# Nanobody mutations at the helix and strand surface of a STAS/SEC14 protein

A binder at this site has to cover exposed hydrophobic side chains while satisfying the charged and polar groups around them, on a surface built from helix, strands and loops. The target is a STAS/SEC14 domain-containing protein from Cytophagales, possibly a single domain of it, and the binder is a nanobody. All structures and binding effects here are computed estimates that experiments would have to confirm.

Target sequence: MKNDKSEFMEVVFHKTSKTLELIWLEKTLRLSDRLFRQELKKQTQWVKEHHPTNILIDATQFVFPIAPPTQTWINDQIHCAFTKAGIGKIGILKSIEFISQLSIEQTIEANTQPGLKLKIFEARQTAFDWLMA

Starting nanobody: QVQLQESGGGLVEAGGSLRLSCLGSGLFSSVLVVGWFRQAPGKEREFVASITKTEGITNYADSVKGRFTISRDNAKNTVYLQMSSLKPEDTAVYYCAGDLPGTPDVWGQGTQVTVSS

Predicted complex (target, then binder):
């Protein structure tokens, strides 16, 4: 129950677009690698609950540098789980913090899951056009 | 603070046509995707069609492709569902819904469409 209400994220499922919106909060400054991995596992549970086709990640307030071992872990555990659950596209709204954004870009470049497309956007409007295309 | 109001439902003979309207009010400009859903008696609500605000990207359920067309008129804050070649199995309450950032979807109250054989 408490894991459905995250300190670090807000979650909205949109039936109109079959998109799970995951919104990182400014409290991400307090993340550790362990807590970050726990949050990502919650994302896989929310995907199983709502059965979305797409994910939109609002990373605009995300301030956490994702270390390379965790980037690999994300590909192997999280992106793999998303693909198995039928996710085709993940749109990501760009972080305002340079180091955090660079680590997001590295994580996207590390993805090896065929059929999963990830793309960074500055605006929600263009992200939704891409998600729905 | 977005409200959606459907209109245009009614009784129509099989093979006929009907146009539904979804009028948005309040902060409708914040709605990024508008969709139509329908619910037949005793069945789950199912997706029918959707359209994005900016580029007008459309998606349709397989059961309605080629018969239904979704469109939008931004000047009137209205999204339309043009239904053609109607079948008795299209009989349902039709709902308009809107995708709002960071907020649960907004839903209209529904409009009844009845297709007689």
């Amino acid at each position: 129950m408490k894991n459905d209400k995250s300190e670090f994220m807000e979650v909205v499922f949109h039936k109109t677009s079959k998109t799970l919106e995951l919104i990182w909060l400014e409290k991400t400054l307090r993340l550790s690698d362990r807590l970050f991995r726990q949050e990502l596992k919650k994302q896989t549970q929310w995907v199983k609950e709502h059965h979305p086709t797409n994910i939109l990640i609002d990373a605009t307030q995300f301030v956490f540098p994702i270390a390379p071992p965790t980037q690999t872990w994300i590909n192997d555990q999280i992106h793999c789980a998303f693909t198995k659950a039928g996710i085709g596209k993940i749109g990501i709204l760009k972080s305002i913090e340079f180091i955090s954004q660079l680590s997001i870009e590295q994580t996207i470049e590390a993805n090896t899951q065929p059929g999963l497309k990830l793309k960074i956007f500055e605006a929600r409007q263009t992200a939704f056009d891409w998600l729905m295309a | 603070q977005v409200q959606l109001q459907e209109s245009g439902g009614g009784l129509v003979e099989a093979g006929g046509s009907l146009r539904l309207s979804c009028l948005g009010s309040g902060l409708f400009s914040s709605v990024l995707v508008v969709g139509w859903f329908r619910q037949a008696p005793g069945k789950e609500r199912e997706f029918v069609a959707s359209i994005t605000k900016t580029e007008g990207i459309t998606n349709y359920a397989d059961s309605v492709k080629g018969r239904f067309t979704i469109s939008r008129d931004n000047a009137k804050n209205t999204v339309y569902l043009q239904m053609s070649s109607l079948k008795p199995e299209d009989t349902a309450v039709y709902y308009c819904a809107g995708d709002l950032p960071g907020t649960p979807d907004v839903w209209g109250q529904g409009t009844q469409v009845t297709v007689s054989s």

Numbering is sequential along each chain and follows no antibody scheme. At the start, CDR1 and CDR2 lie against the target helix bearing R124, Q125, F128, D129 and M132. CDR3 reaches the target's strand residues H14 and E21 and, together with the framework, its K15–S17 loop. Every mutation is in the nanobody, and each variant is built on and compared with the running best.

## CDR3 and CDR2 at the edges of the site

P104->E in CDR3 leaves the score essentially unchanged. The proline only grazes target V12, and the glutamate adds faint contact with target K2 and N3 without forming a salt bridge. Binder D99 shifts its hydrogen bonding from target H14 toward T16 and S17, to no net benefit. The starting design remains the running best.

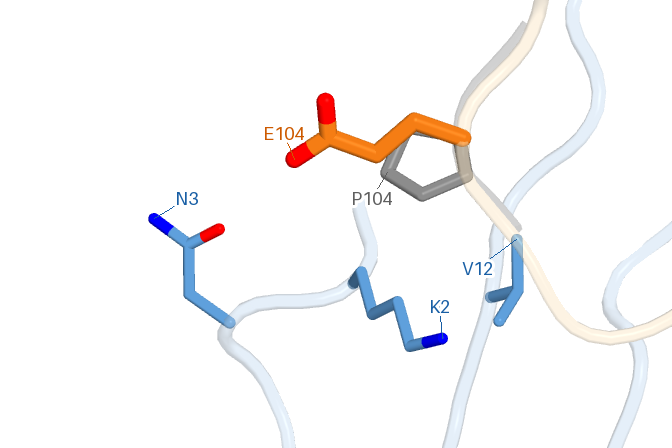
P104->E is shown near target K2, N3 and V12, with the old side chain gray, the new one orange and target residues blue. These views use one predicted model apiece and draw its polar contacts as dashes; some don't hold up in repeat predictions, and the text doesn't count them.

With K53->G in CDR2, the design is predicted to bind more tightly and becomes the running best. The lysine has no stable partner, whereas the glycine lightly touches target Q125. D99 shifts much as in the previous variant, and the backbone of binder L100 gains a hydrogen bond to target H14. Removing a long, unpaired side chain may let the loops settle more favorably.

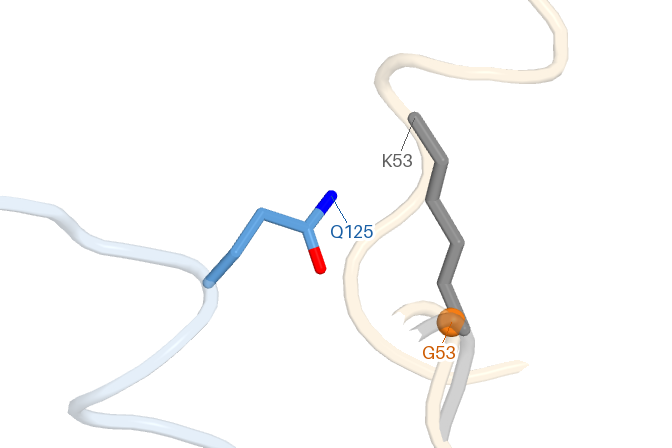
K53->G is shown beside target Q125.

## CDR2 and its neighbors along the helix

The pair T52->L and P104->G underperforms by a wide margin in silico. No reliable bound arrangement emerges, so the new contacts are unknown. In the running best, T52 hydrogen-bonds to target D129 and rests against D129 and M132. Leucine cannot supply that bond, and glycine may loosen CDR3, but their effects cannot be separated.

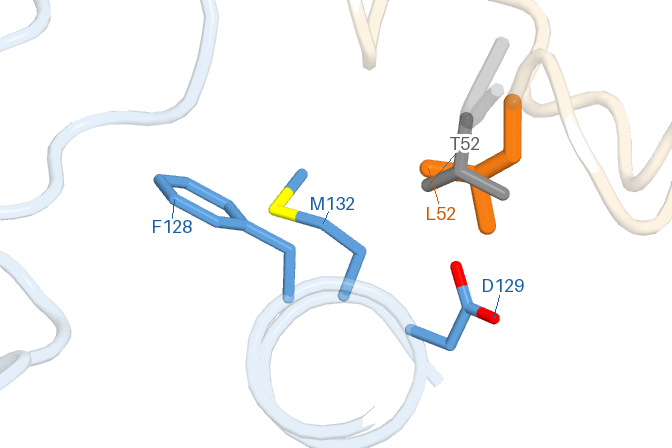
T52->L is shown with target F128, D129 and M132.

Combining L32->M in CDR1 with T52->L is also far inferior by the score, and the model again cannot place the nanobody with confidence. L32 normally lies against target R124, Q125 and F128, where a more flexible methionine may fit less snugly. The recurrence of T52->L casts suspicion on the lost hydroxyl, although neither variant isolates it.

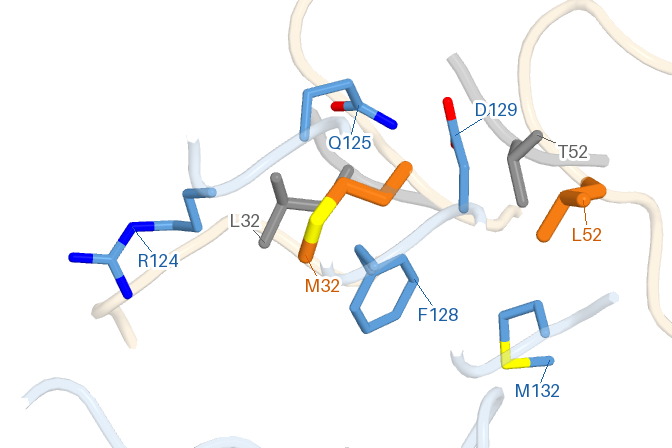
L32->M and T52->L are shown with target R124, Q125, F128, D129 and M132.

## Between the loop and the helix

V34->T in CDR1 with A97->I in CDR3 is predicted to bind more weakly. Both positions barely reach target T16, before and after mutation, so the contacts do not explain the decline. Altered packing within the nanobody is one possibility.

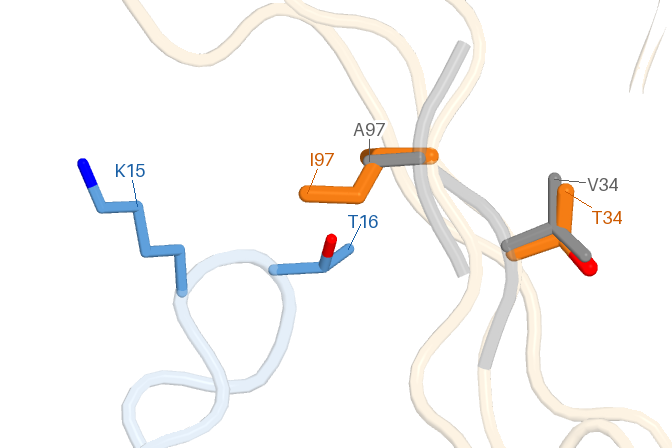
V34->T and A97->I are shown near target K15 and T16.

The single mutation I57->L in CDR2 is markedly inferior by the score. Isoleucine sits against target D129 and M132, while leucine contacts A133 instead, and binder N59 loses its hydrogen bond to the M132 backbone. Because the two side chains are isomers, the result points to shape: branching close to the backbone appears to suit this end of the helix.

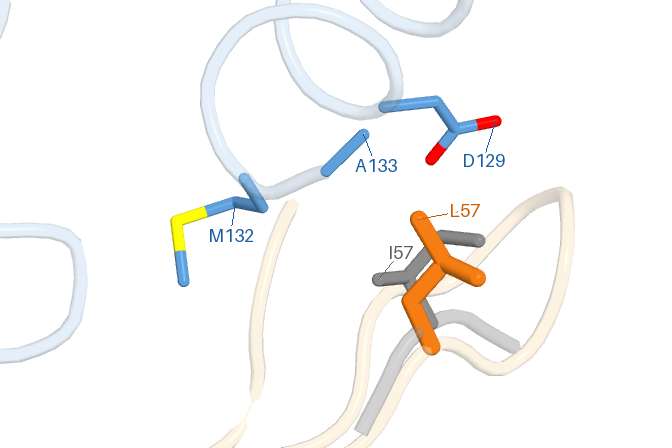
I57->L is shown with target D129, M132 and A133.

A variant carrying T52->N and, in CDR3, P101->V underperforms severely in silico. It yields no trustworthy complex. Asparagine can donate a hydrogen bond but lacks the compact shape of threonine beside target D129 and M132. Valine removes the proline ring that leans on target R124 and restrains the loop. Either change could be responsible.

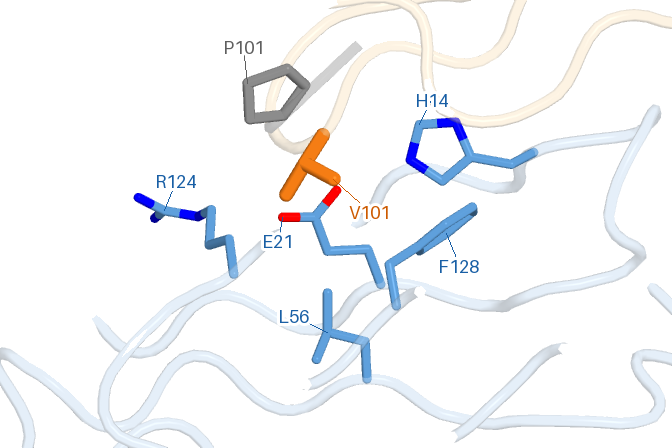
P101->V is shown with target H14, E21, L56, R124 and F128.

Predicted binding is much weaker with V33->A in CDR1 and L100->T in CDR3. V33 spans target T16 and F128, whereas alanine reaches only F128. The backbone hydrogen bond from position 100 to target H14 gives way to faint contacts with H14 and E21, and N59 loses its bond to the target M132 backbone. Gains elsewhere, including binder T54 against target Q125, do not compensate. The two smaller side chains may let the interface slip.

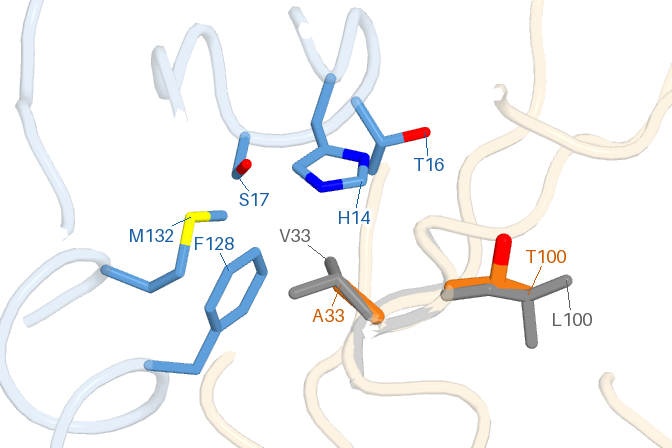
V33->A and L100->T are shown with target H14, T16, S17, F128 and M132.

D99->T together with P104->I proves far inferior by the score, leaving no dependable binding geometry. In the running best, D99 lies against target H14 and T16 and hydrogen-bonds to T16 and S17, including the S17 backbone. A neutral threonine is unlikely to replace the carboxylate in this network. That is a plausible cause, though a contribution from P104->I cannot be excluded.

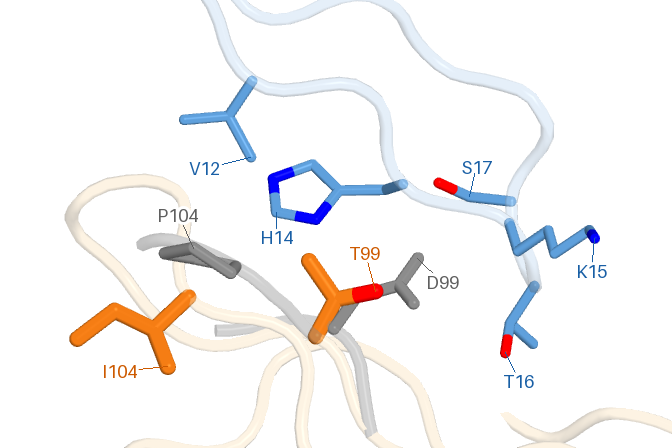
D99->T and P104->I are shown near target V12, H14, K15, T16 and S17, with the variant laid onto the earlier design's pose.

## The rim of CDR1 and CDR2

V34->M performs about as well in silico as the running best, which still carries only K53->G. Methionine, like valine, scarcely touches target T16. The position evidently tolerates a longer hydrophobic side chain without making use of it.

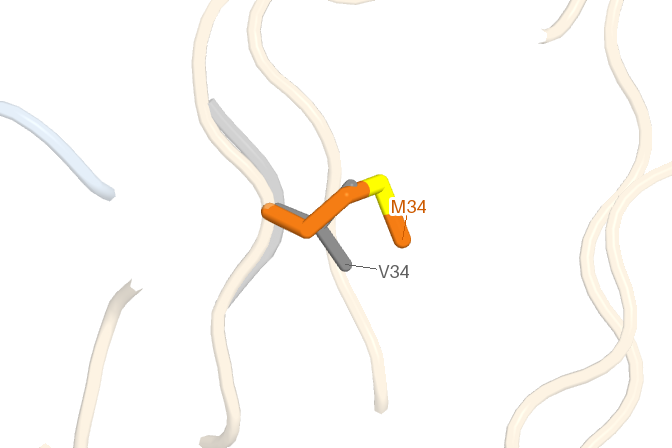
V34->M is shown with no target residue close enough to be drawn.

Introducing G53->Y and E55->I weakens predicted binding. Tyrosine gives up the light contact with target Q125 and, like the original lysine, finds no steady partner. Isoleucine still rests on target D129 and removes the closeness of like charges, but the backbone hydrogen bond from position 55 to D129 disappears. That loss, the renewed bulk at 53, or both may outweigh any electrostatic relief.

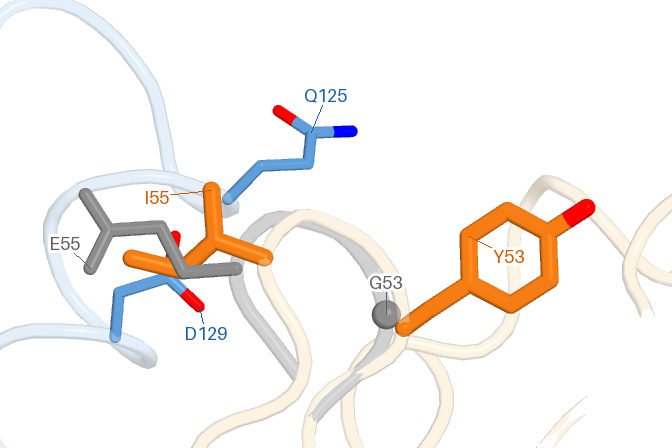
G53->Y and E55->I are shown with target Q125 and D129.

The score hardly moves for S30->T with P104->Y. Position 30 still brushes target Q125, and position 104 still brushes target V12. Even an aromatic ring finds no substantial new contact, and neither mutation is retained.

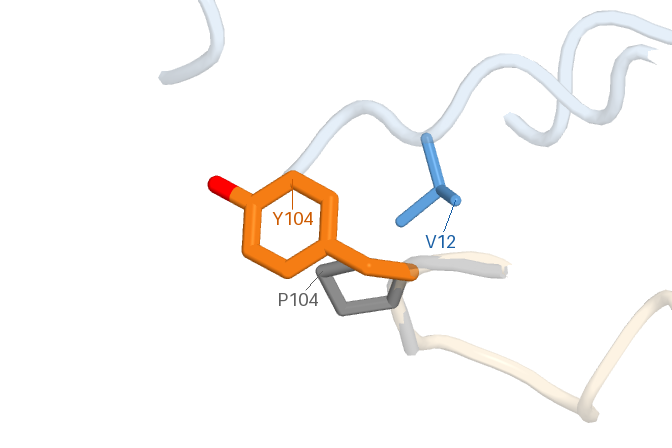
P104->Y is shown near target V12.

S50->N in CDR2 makes no clear difference to predicted binding. Serine lies at the fringe of target T16 and M132, while asparagine hydrogen-bonds to the T16 backbone. Binder T54 and D105 gain bonds to target D129 and the T16 backbone, respectively, and V33 meets target S17. However, D99 loses its bond to the target S17 backbone and L100 its bond to target H14. These exchanges seem to cancel, and the running best stands.

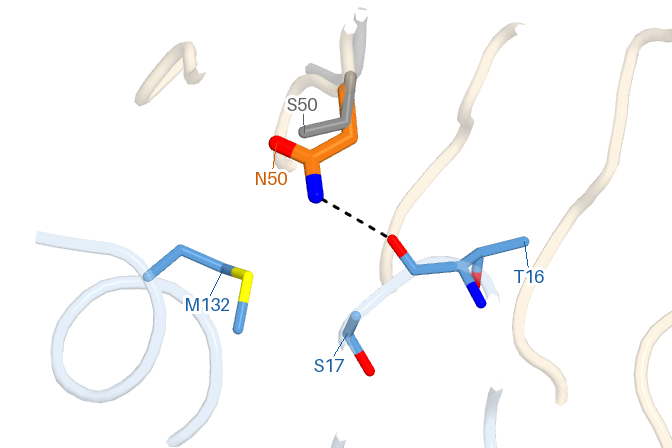
S50->N is shown with target T16, S17 and M132.

## CDR3 over the strands

G102->R with P104->E outperforms the running best in silico and replaces it. Arginine keeps the glycine's backbone hydrogen bond to target E21, lies against target I23 and R124, and forms a salt bridge with target D58. Its long aliphatic stem and charged tip suit this mixed surface, despite the nearby positive charge of R124. E104 now rests on target M1, while binder V33 gains contact with target M132 and D99 bonds to the target T16 backbone. P104->E alone was neutral in the starting design, so arginine is the likelier contributor, but it is not tested separately.

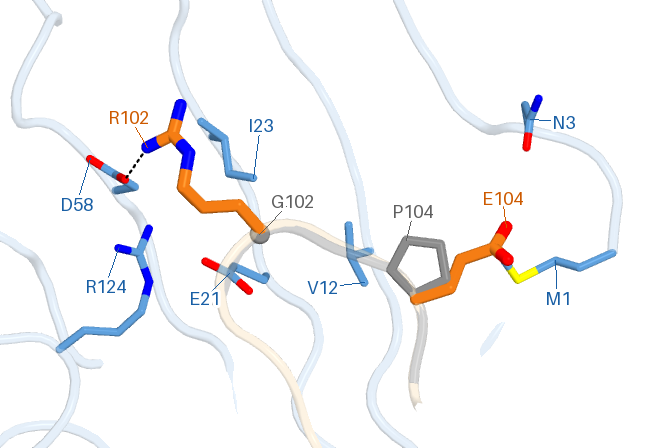
G102->R and P104->E are shown with target M1, N3, V12, E21, I23, D58 and R124.

Adding T103->Y gives a design that is inferior by the score. Tyrosine, like threonine, only skims target V12 and H14, and binder V33 loses its contact with target M132. The ring may disturb the seating of the loops while adding no useful packing.

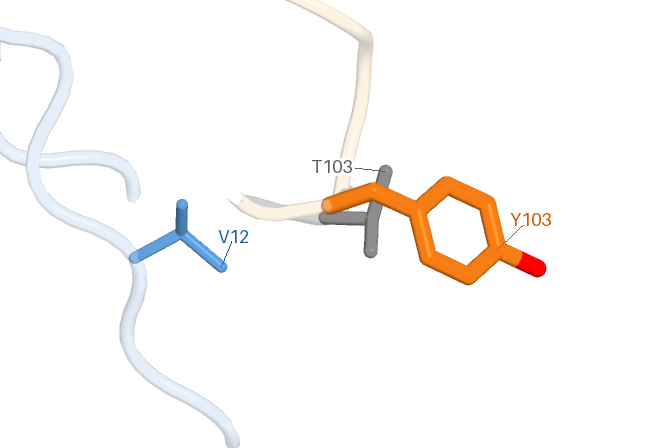
T103->Y is shown beside target V12.

## What the predictions favor

The overall best design carries K53->G, G102->R and P104->E. It is far superior to the start by the score, and its interface is modelled with confidence.

Final nanobody: QVQLQESGGGLVEAGGSLRLSCLGSGLFSSVLVVGWFRQAPGKEREFVASITGTEGITNYADSVKGRFTISRDNAKNTVYLQMSSLKPEDTAVYYCAGDLPRTEDVWGQGTQVTVSS

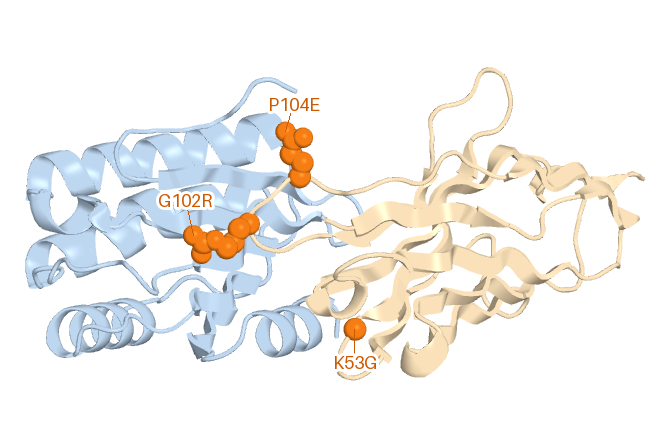
The whole final complex is shown with the target pale blue, the binder pale orange and the side chains that differ from the start as orange spheres.

Along the target helix, the predictions favor closely fitted hydrophobic side chains: binder L32 and V33 over F128, and isoleucine specifically at 57 against D129 and M132. Polar groups border this patch. Binder T52 and the E55 backbone bond to target D129, N59 to the M132 backbone, and T54 and the S29 backbone to Q125. Glycine is the preferred residue among those tried at binder position 53.

At the target's H14–S17 segment, the favored arrangement uses binder carboxylates D99 and D105 and the L100 backbone for hydrogen bonding, with framework F37 and W107 against K15. Nearby, binder P101 rests on target R124, and a long, positive side chain at 102 crosses target I23 to reach D58.

The predictions argue against leucine at 57 and tyrosine at 103. They also advise caution in replacing T52 or D99 or shrinking V33 and L100, although that evidence comes from paired mutations. Extra bulk at rim positions 30, 34 and 104 brings no evident benefit, and new hydrogen bonds appear to offer little when they displace existing ones.